The target is an HTH MerR-type domain-containing protein from Actinomycetes, and the sequence here may be just one domain of it. The binder is a nanobody (VHH), and its site spans several target helices and a connecting loop.

Target sequence: MKSSTLSVGEVAERFGLATHVLRHWESVGLLKPARAGDRRRYDDNDVYRIAIILRAKEAGLSLDGIREMFQKPREREAILKEHKRELERRIAAAQASLAIVDCALGCEHDDFTQCAHFREAVARAG

Starting binder: EVQLVESGGGVVQPGRSLRLSCAASGFFFAFVGMHWVRQAPGKGLEWIGNIKPLRPPNYNPSLKSLVTISRDDSTNTLYLQMNSLRAEDTAIYYCARPKDIFSEDYSPENFYWGKGTLVTVSS

Predicted starting complex, target first:
């Protein structure tokens, strides 16, 4: 529907983006809005694609990873699985760090490195 | 046009709980971070916290134990749950949206603001 196309300014405002972000995404191959003369026009498919890009960035994917998912649809599952493994590694590291901090907080030693509970937590994190 | 409309304010007794709502329109709510800010009488703005898409909320450390921020993207609604209210929690409570979600500049001019809802905590 022709009345559903948006200008770069309208899209930027609705998504809470600066207009240069949309231009950058176009320059790196993530977007290709139609042109009416010199003006960019964003249709419903463009809006949907912008929403996907924002969700993927919130999930921690790089712009390069997002572009490859759009360009290589048969490789999308492999790209997401590798990202999932990376996130799982970060979660495990953070949980190990939290266990060390929790043990140190519960230790009544002035030097918590001498606390038996702390030493056990470090061994379990390892 | 970005519109933010707070509701749920009123007079409450100390020790009670209150949930504020913010109805959002004119933008794609599910894809932008949202903030709560309050202003006590005669005081400056106090940031309460925010909640970005797919992320846990962040809070002002001095208020963290007193408040919970949540969002419902299906109804474009932002929530503020406040517990164990005290007289010093009397304020106008504002819902706010950054003009640019990638900016970390939390200056007031970089936000769209709601009109606010008054919460008065008194016996």
């Amino acid at each position: 529907m022709k009345s559903s196309t948006l200008s770069v300014g309208e899209v930027a405002e609705r998504f809470g983006l600066a207009t240069h972000v949309l231009r950058h995404w176009e320059s790196v191959g993530l977007l290709k809005p139609a042109r009416a003369g010199d003006r960019r026009r964003y249709d419903d498919n463009d809006v949907y694609r912008i929403a996907i890009i924002l969700r993927a960035k919130e999930a921690g994917l790089s712009l390069d990873g997002i572009r490859e998912m759009f360009q290589k649809p048969r490789e999308r599952e492999a790209i997401l699985k590798e990202h999932k493994r990376e996130l799982e590694r970060r979660i495990a590291a953070a949980q190990a760090s939290l266990a060390i901090v929790d043990c140190a907080l519960g230790c009544e030693h002035d030097d918590f490195t001498q606390c038996a509970h702390f030493r056990e937590a470090v061994a379990r994190a390892g | 046009e970005v519109q933010l409309v707070e509701s749920g304010g009123g007079v409450v007794q100390p020790g009670r709980s209150l949930r504020l709502s913010c109805a959002a329109s004119g933008f794609f709510f599910a894809f932008v971070g949202m903030h709560w800010v309050r202003q006590a009488p005669g005081k400056g703005l106090e940031w309460i916290g925010n909640i970005k898409p797919l992320r846990p909320p962040n809070y002002n450390p001095s208020l963290k134990s007193l408040v919970t921020i949540s969002r419902d993207d299906s109804t474009n609604t932002l929530y503020l749950q406040m517990n164990s209210l005290r007289a010093e929690d009397t304020a106008i409570y504002y819902c706010a949206r950054p003009k640019d979600i990638f900016s970390e500049d939390y200056s007031p001019e970089n936000f769209y603001w709601g009109k606010g809802t008054l919460v008065t905590v008194s016996s």

The site includes target residues Glu13 to Ala18, nearby Val21, and a helical face from Val47 to Glu58. Numbering is sequential along each chain and follows no antibody scheme. All structures and binding effects here are computed predictions, not measurements. Each mutant is made from and compared with the reference, the best design so far, which is initially the starting binder.

## Mutant 1

If we introduce valine 32 to isoleucine and aspartate 100 to threonine, should we expect the binder to improve?

Result: No, expect a large decline. In the reference, Val32 in CDR1 rests against target Phe15, and Asp100 in CDR3 grazes target Gly16 and Ala18. The mutant cannot be placed reliably on the target, so contacts do not explain the loss.

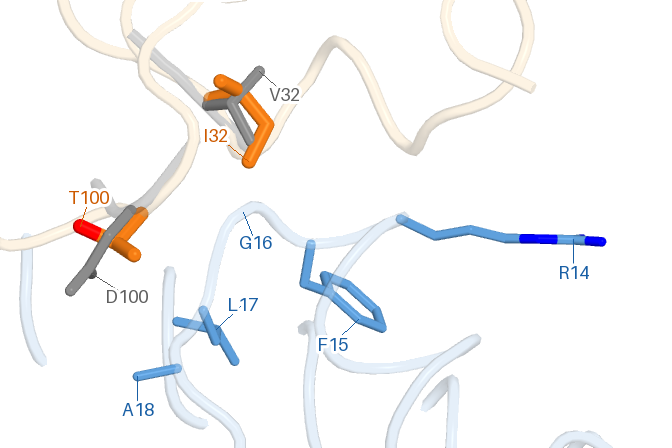
Valine 32 to isoleucine and aspartate 100 to threonine, overlaid on the reference pose, with old side chains gray, new ones orange and target Arg14 to Ala18 blue. Here and below, any dashes link polar atoms that lie close in one sampled model; the text follows the consensus of the predictions, so the two can differ.

## Mutant 2

Does glycine 26 to lysine make this binder stickier?

Result: No, it is predicted to be far less sticky. Gly26 in CDR1 only brushes target Arg14, yet the mutant has no dependable binding position. The loop may need glycine's backbone flexibility.

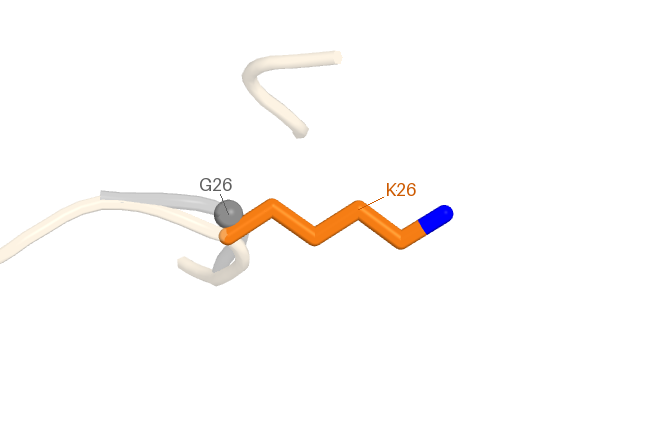
Glycine 26 to lysine, overlaid on the reference pose, with no target residue close enough to draw.

## Mutant 3

Do phenylalanine 28 to tryptophan and leucine 54 to tyrosine do anything to binding?

Result: Yes, they greatly weaken predicted binding. Phe28 in CDR1 lies against target Arg14, Phe15 and Val47, and binder Leu54 in CDR2 meets target Arg55 and Glu58. The mutant's placement is uncertain, perhaps because one or both larger side chains fit poorly.

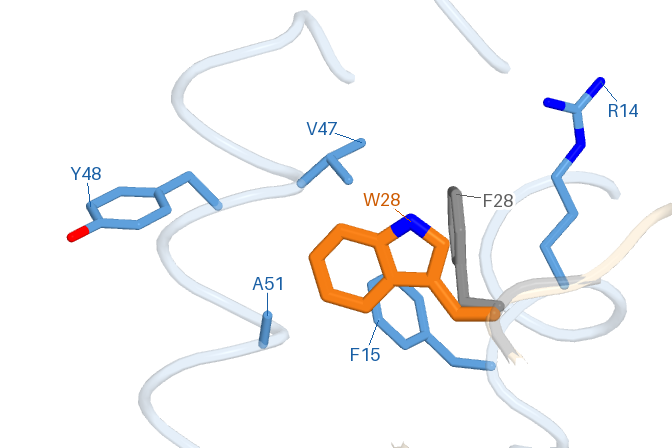
Phenylalanine 28 to tryptophan, overlaid on the reference pose near target Arg14, Phe15 and Val47.

## Mutant 4

How would binding shift if the binder took on alanine 30 to serine?

Result: It is predicted to strengthen greatly, and this mutant becomes the reference. Either residue at this CDR1 position hydrogen-bonds through its backbone to target Arg55. Elsewhere, binder Arg55 loses its salt bridge with target Glu58. A hydroxyl may suit these polar surroundings, but the contacts do not explain the gain.

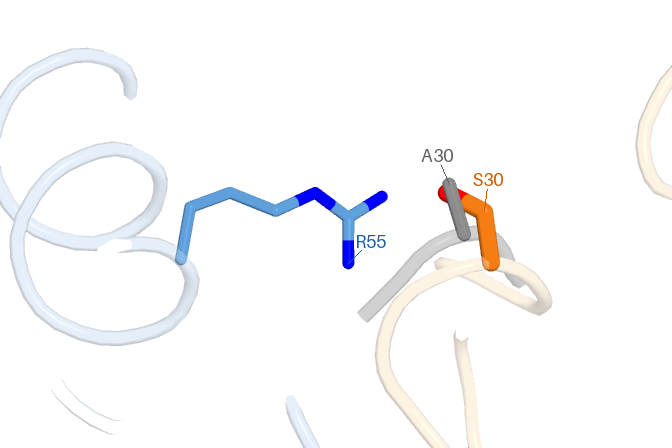
Alanine 30 to serine beside target Arg55.

## Mutant 5

For phenylalanine 28 to asparagine, in which direction does binding change, if any?

Result: Downward: predicted binding deteriorates sharply. Phe28 shares a backbone hydrogen bond with target Arg14 and covers target Phe15 and Val47, while the mutant gives no trustworthy complex. A small polar amide is probably a poor match for this hydrophobic patch.

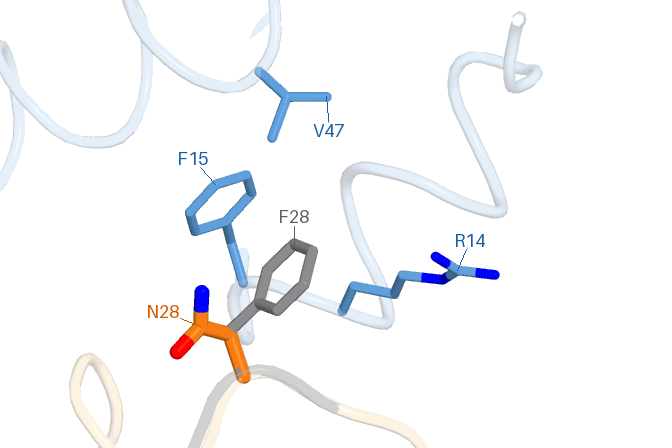
Phenylalanine 28 to asparagine, overlaid on the reference pose near target Arg14, Phe15 and Val47.

## Mutant 6

If we introduce phenylalanine 28 to tyrosine and aspartate 100 to threonine, should we expect improvement?

Result: Yes, improvement is expected, and both join the reference. Tyr28 keeps phenylalanine's backbone bond and packing, and Thr100 sits against target Ala18, as Asp100 does in the outgoing reference. These unchanged contacts do not reveal which mutation helps.

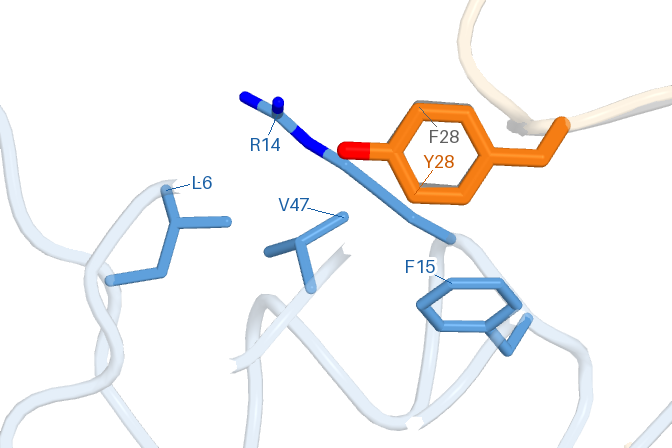
Phenylalanine 28 to tyrosine among target Leu6, Arg14, Phe15 and Val47.

## Mutant 7

Do arginine 55 to lysine and lysine 99 to glutamine make this binder stickier?

Result: No, it is modeled as much less sticky, with no reliable placement. In the reference, binder Arg55 in CDR2 hydrogen-bonds to the backbone of target Glu58, while Lys99 in CDR3 skims target Gly16 and Leu17. Lysine may not reproduce arginine's bond, but either mutation could be responsible.

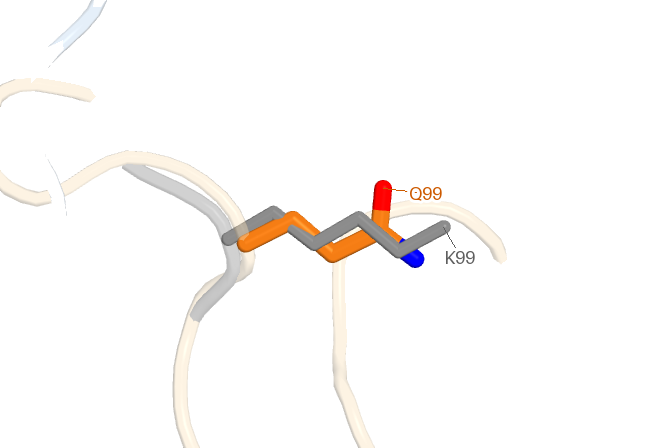
Lysine 99 to glutamine, overlaid on the reference pose, with no target residue close enough to draw.

## Mutant 8

Do valine 32 to isoleucine and proline 53 to tyrosine affect binding at all?

Result: Yes, they strengthen predicted binding, and both join the reference. Glancing contacts become packing: Ile32 against target Phe15, and Tyr53 in CDR2 against target Arg55, which binder Leu54 now leaves. The larger side chains may fill gaps, though neither is tested alone. Both mutations of mutant 1 are now carried forward, so their effect evidently depends on context.

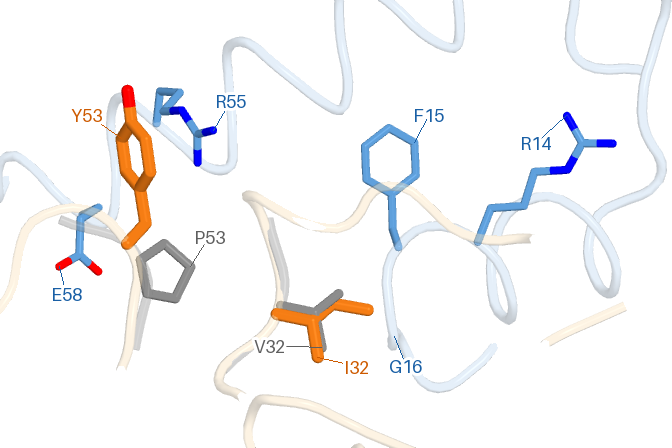
Valine 32 to isoleucine and proline 53 to tyrosine, with target Arg14 to Gly16, Arg55 and Glu58.

## Mutant 9

How would binding shift with phenylalanine 27 to aspartate and tyrosine 53 to arginine?

Result: It is predicted to weaken greatly. In the reference, Phe27 in CDR1 leans on target Arg14 and Tyr53 on target Arg55. The mutant has no credible pose, possibly because these rings are lost or Arg53 repels target Arg55.

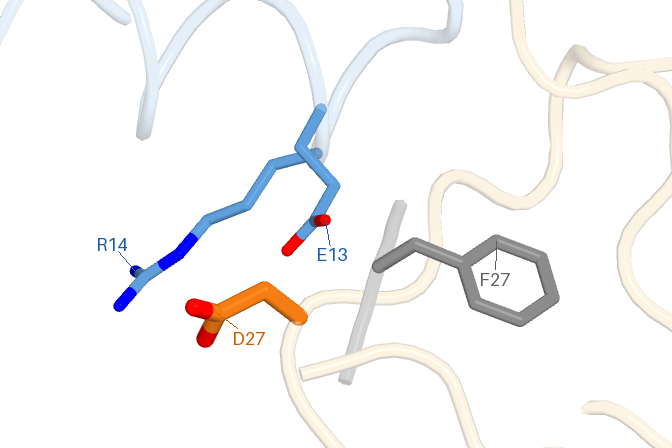
Phenylalanine 27 to aspartate, overlaid on the reference pose near target Glu13 and Arg14.

## Mutant 10

For tyrosine 28 to tryptophan with phenylalanine 31 to methionine, which way does binding move?

Result: Downward: predicted binding falls steeply, and the pose becomes uncertain. Phe31 in CDR1 nestles among target Phe15, Ala51, Leu54 and Arg55, and Tyr28 also meets Phe15. A bulkier ring and a flexible chain may spoil this joint fit.

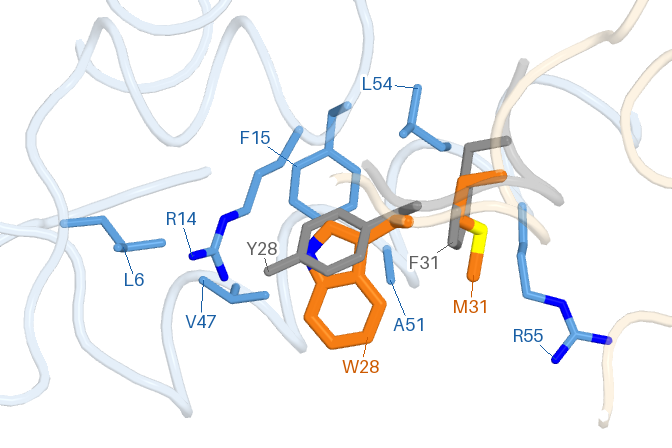
Tyrosine 28 to tryptophan and phenylalanine 31 to methionine, with target Arg14, Phe15, Val47, Ala51, Leu54 and Arg55.

## Mutant 11

If we introduce tyrosine 28 to aspartate and phenylalanine 102 to tryptophan, should we expect improvement?

Result: No, expect a large decline. Asp28 keeps the backbone bond and the contact with target Phe15, but stops packing against target Arg14 and Val47. In CDR3, Trp102 retains target Leu17 and Lys57 and trades Val21 for Trp25 and Leu54. Binder Tyr53 gains contact with target Glu58, while Ser30 loses its bond to target Arg55. Putting a charge by the hydrophobic patch plausibly outweighs the new contacts.

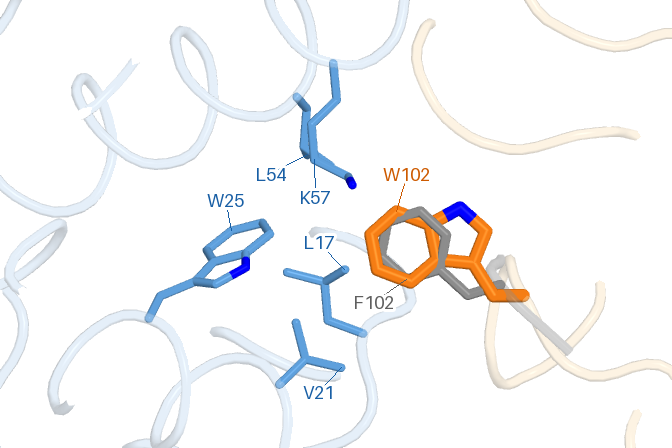
Phenylalanine 102 to tryptophan among target Leu17, Val21, Trp25, Leu54 and Lys57.

## Mutant 12

Do serine 30 to glycine and tyrosine 53 to leucine make this binder stickier?

Result: No, expect it to be less sticky. Gly30 still hydrogen-bonds to target Arg55, through its backbone, but Leu53 hardly reaches that residue. Binder Arg55 also loses its bond to target Glu58, suggesting that this edge of the interface loosens.

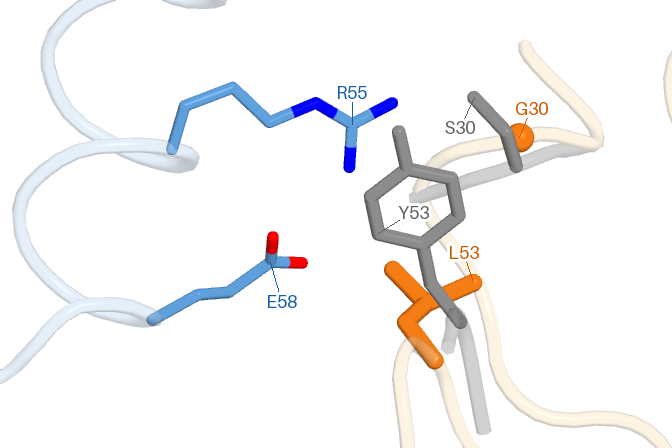
Serine 30 to glycine and tyrosine 53 to leucine beside target Arg55 and Glu58.

## Mutant 13

Do phenylalanine 27 to lysine and isoleucine 101 to valine do anything to binding?

Result: Yes, they severely weaken predicted binding and leave the pose unresolved. Ile101 in CDR3 lies along target Gly16 and Leu17, with a backbone hydrogen bond to Gly16. Valine may cover less of this loop, and Lys27 may repel target Arg14, where Phe27 packs.

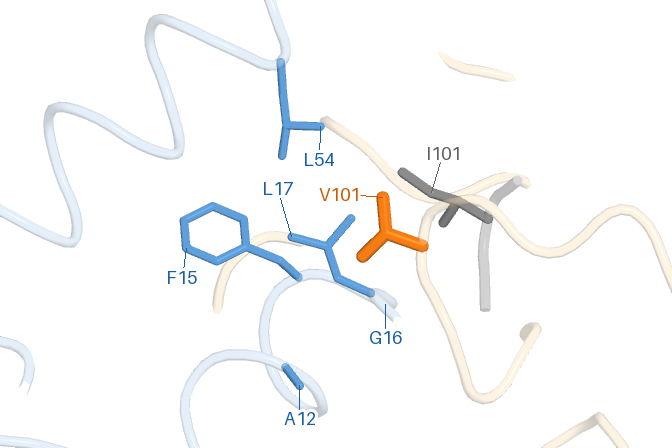
Isoleucine 101 to valine, overlaid on the reference pose near target Phe15, Gly16 and Leu17.

## Mutant 14

How would binding shift with glycine 26 to leucine and arginine 97 to glycine?

Result: It is expected to weaken greatly, and no convincing complex emerges. Arg97 in CDR3 hydrogen-bonds to the backbone of target Glu13 through a side chain that glycine lacks. Replacing Gly26 may also hurt, as in mutant 2.

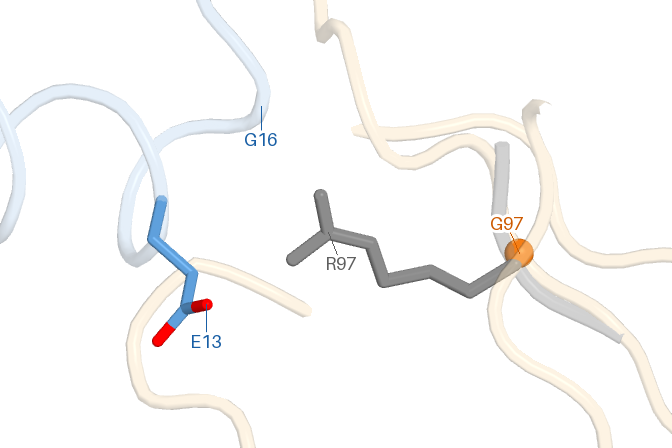
Arginine 97 to glycine, overlaid on the reference pose near target Glu13 and Gly16.

## Mutant 15

For tyrosine 112 to asparagine, in which direction does binding change, if any?

Result: Downward: predicted binding deteriorates. Tyr112 in CDR3 hydrogen-bonds to target Glu13, whereas Asn112 makes no consistent target contact. Asparagine can donate a hydrogen bond but is probably too short to reach.

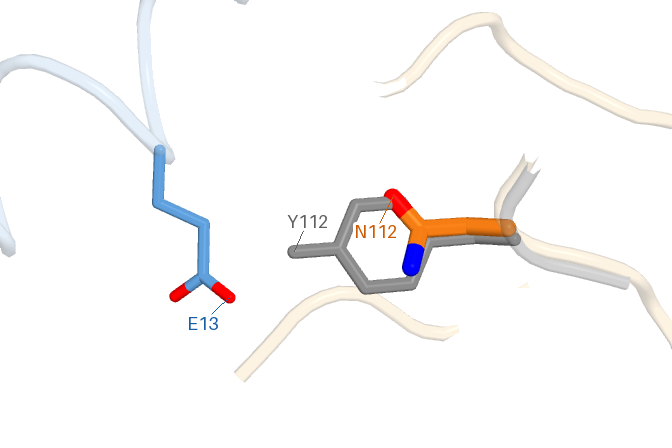
Tyrosine 112 to asparagine near target Glu13.

## Mutant 16

If we introduce phenylalanine 27 to tyrosine and tyrosine 28 to leucine, should we expect improvement?

Result: No, expect a large decline. Both reference rings contact target Arg14, and the mutant cannot be positioned with confidence. Hydrophobicity alone may not suffice at position 28, though the added hydroxyl at 27 could also matter.

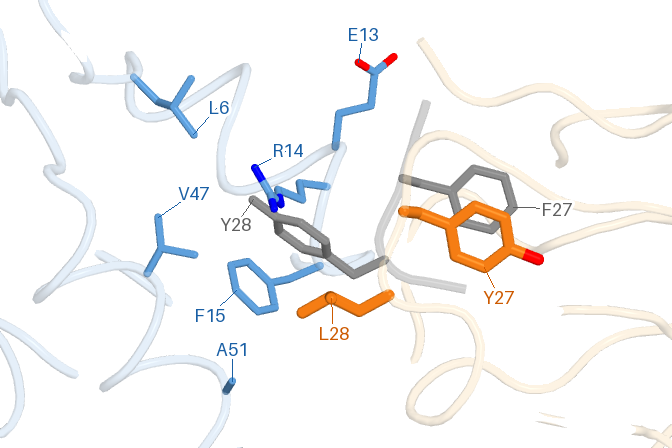
Phenylalanine 27 to tyrosine and tyrosine 28 to leucine, overlaid on the reference pose near target Glu13, Arg14, Phe15 and Val47.

## Mutant 17

Do tyrosine 28 to phenylalanine and tyrosine 112 to asparagine make this binder stickier?

Result: No, it is predicted to be less sticky. Phe28 preserves the contacts of Tyr28, while Asn112 again loses the bond to target Glu13. The decline resembles that of mutant 15, so position 112 probably accounts for much of it.

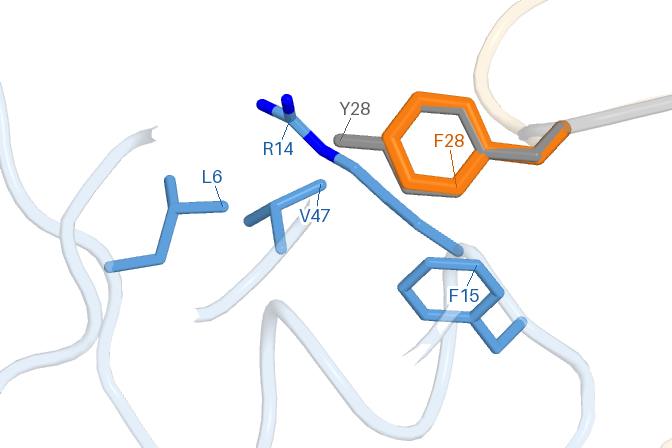
Tyrosine 28 to phenylalanine among target Leu6, Arg14, Phe15 and Val47.

## What this target wants

The best design is mutant 8, which carries Tyr28, Ser30, Ile32, Tyr53 and Thr100 and is predicted to bind far better than the starting binder.

Final binder: EVQLVESGGGVVQPGRSLRLSCAASGFYFSFIGMHWVRQAPGKGLEWIGNIKYLRPPNYNPSLKSLVTISRDDSTNTLYLQMNSLRAEDTAIYYCARPKTIFSEDYSPENFYWGKGTLVTVSS

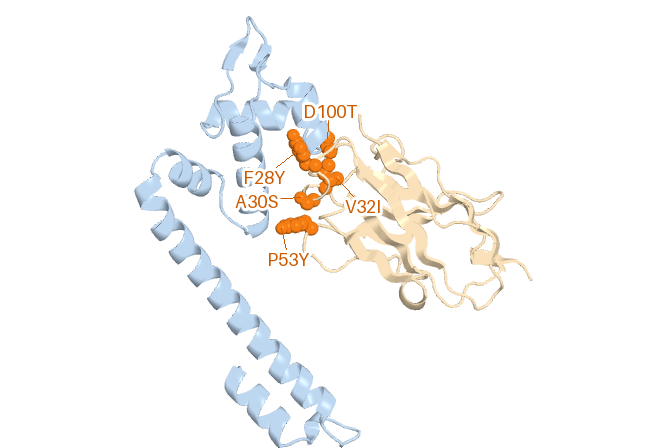
The final complex, with the target pale blue, the binder pale orange and side chains that differ from the start as orange spheres.

The predictions favor an aromatic CDR1 around target Arg14 and Phe15: Phe27, tyrosine or phenylalanine at 28, and Phe31, supported by Ile32. Beside target Arg55 they favor a small polar Ser30, the only gain traced to a single mutation, and a tyrosine ring at 53. In CDR3, hydrophobic Ile101 and Phe102 cover target Leu17, and Thr100 meets target Ala18. Long hydrogen-bond donors complete the interface: binder Arg97 and Tyr112 reach target Glu13, and binder Arg55 reaches target Glu58.

The predictions disfavor lysine at 26 and asparagine at 28 or 112. Paired mutations, where blame is less certain, also argue against charge at 27, against tryptophan, leucine or aspartate at 28, and against removing the rings at 31 and 53.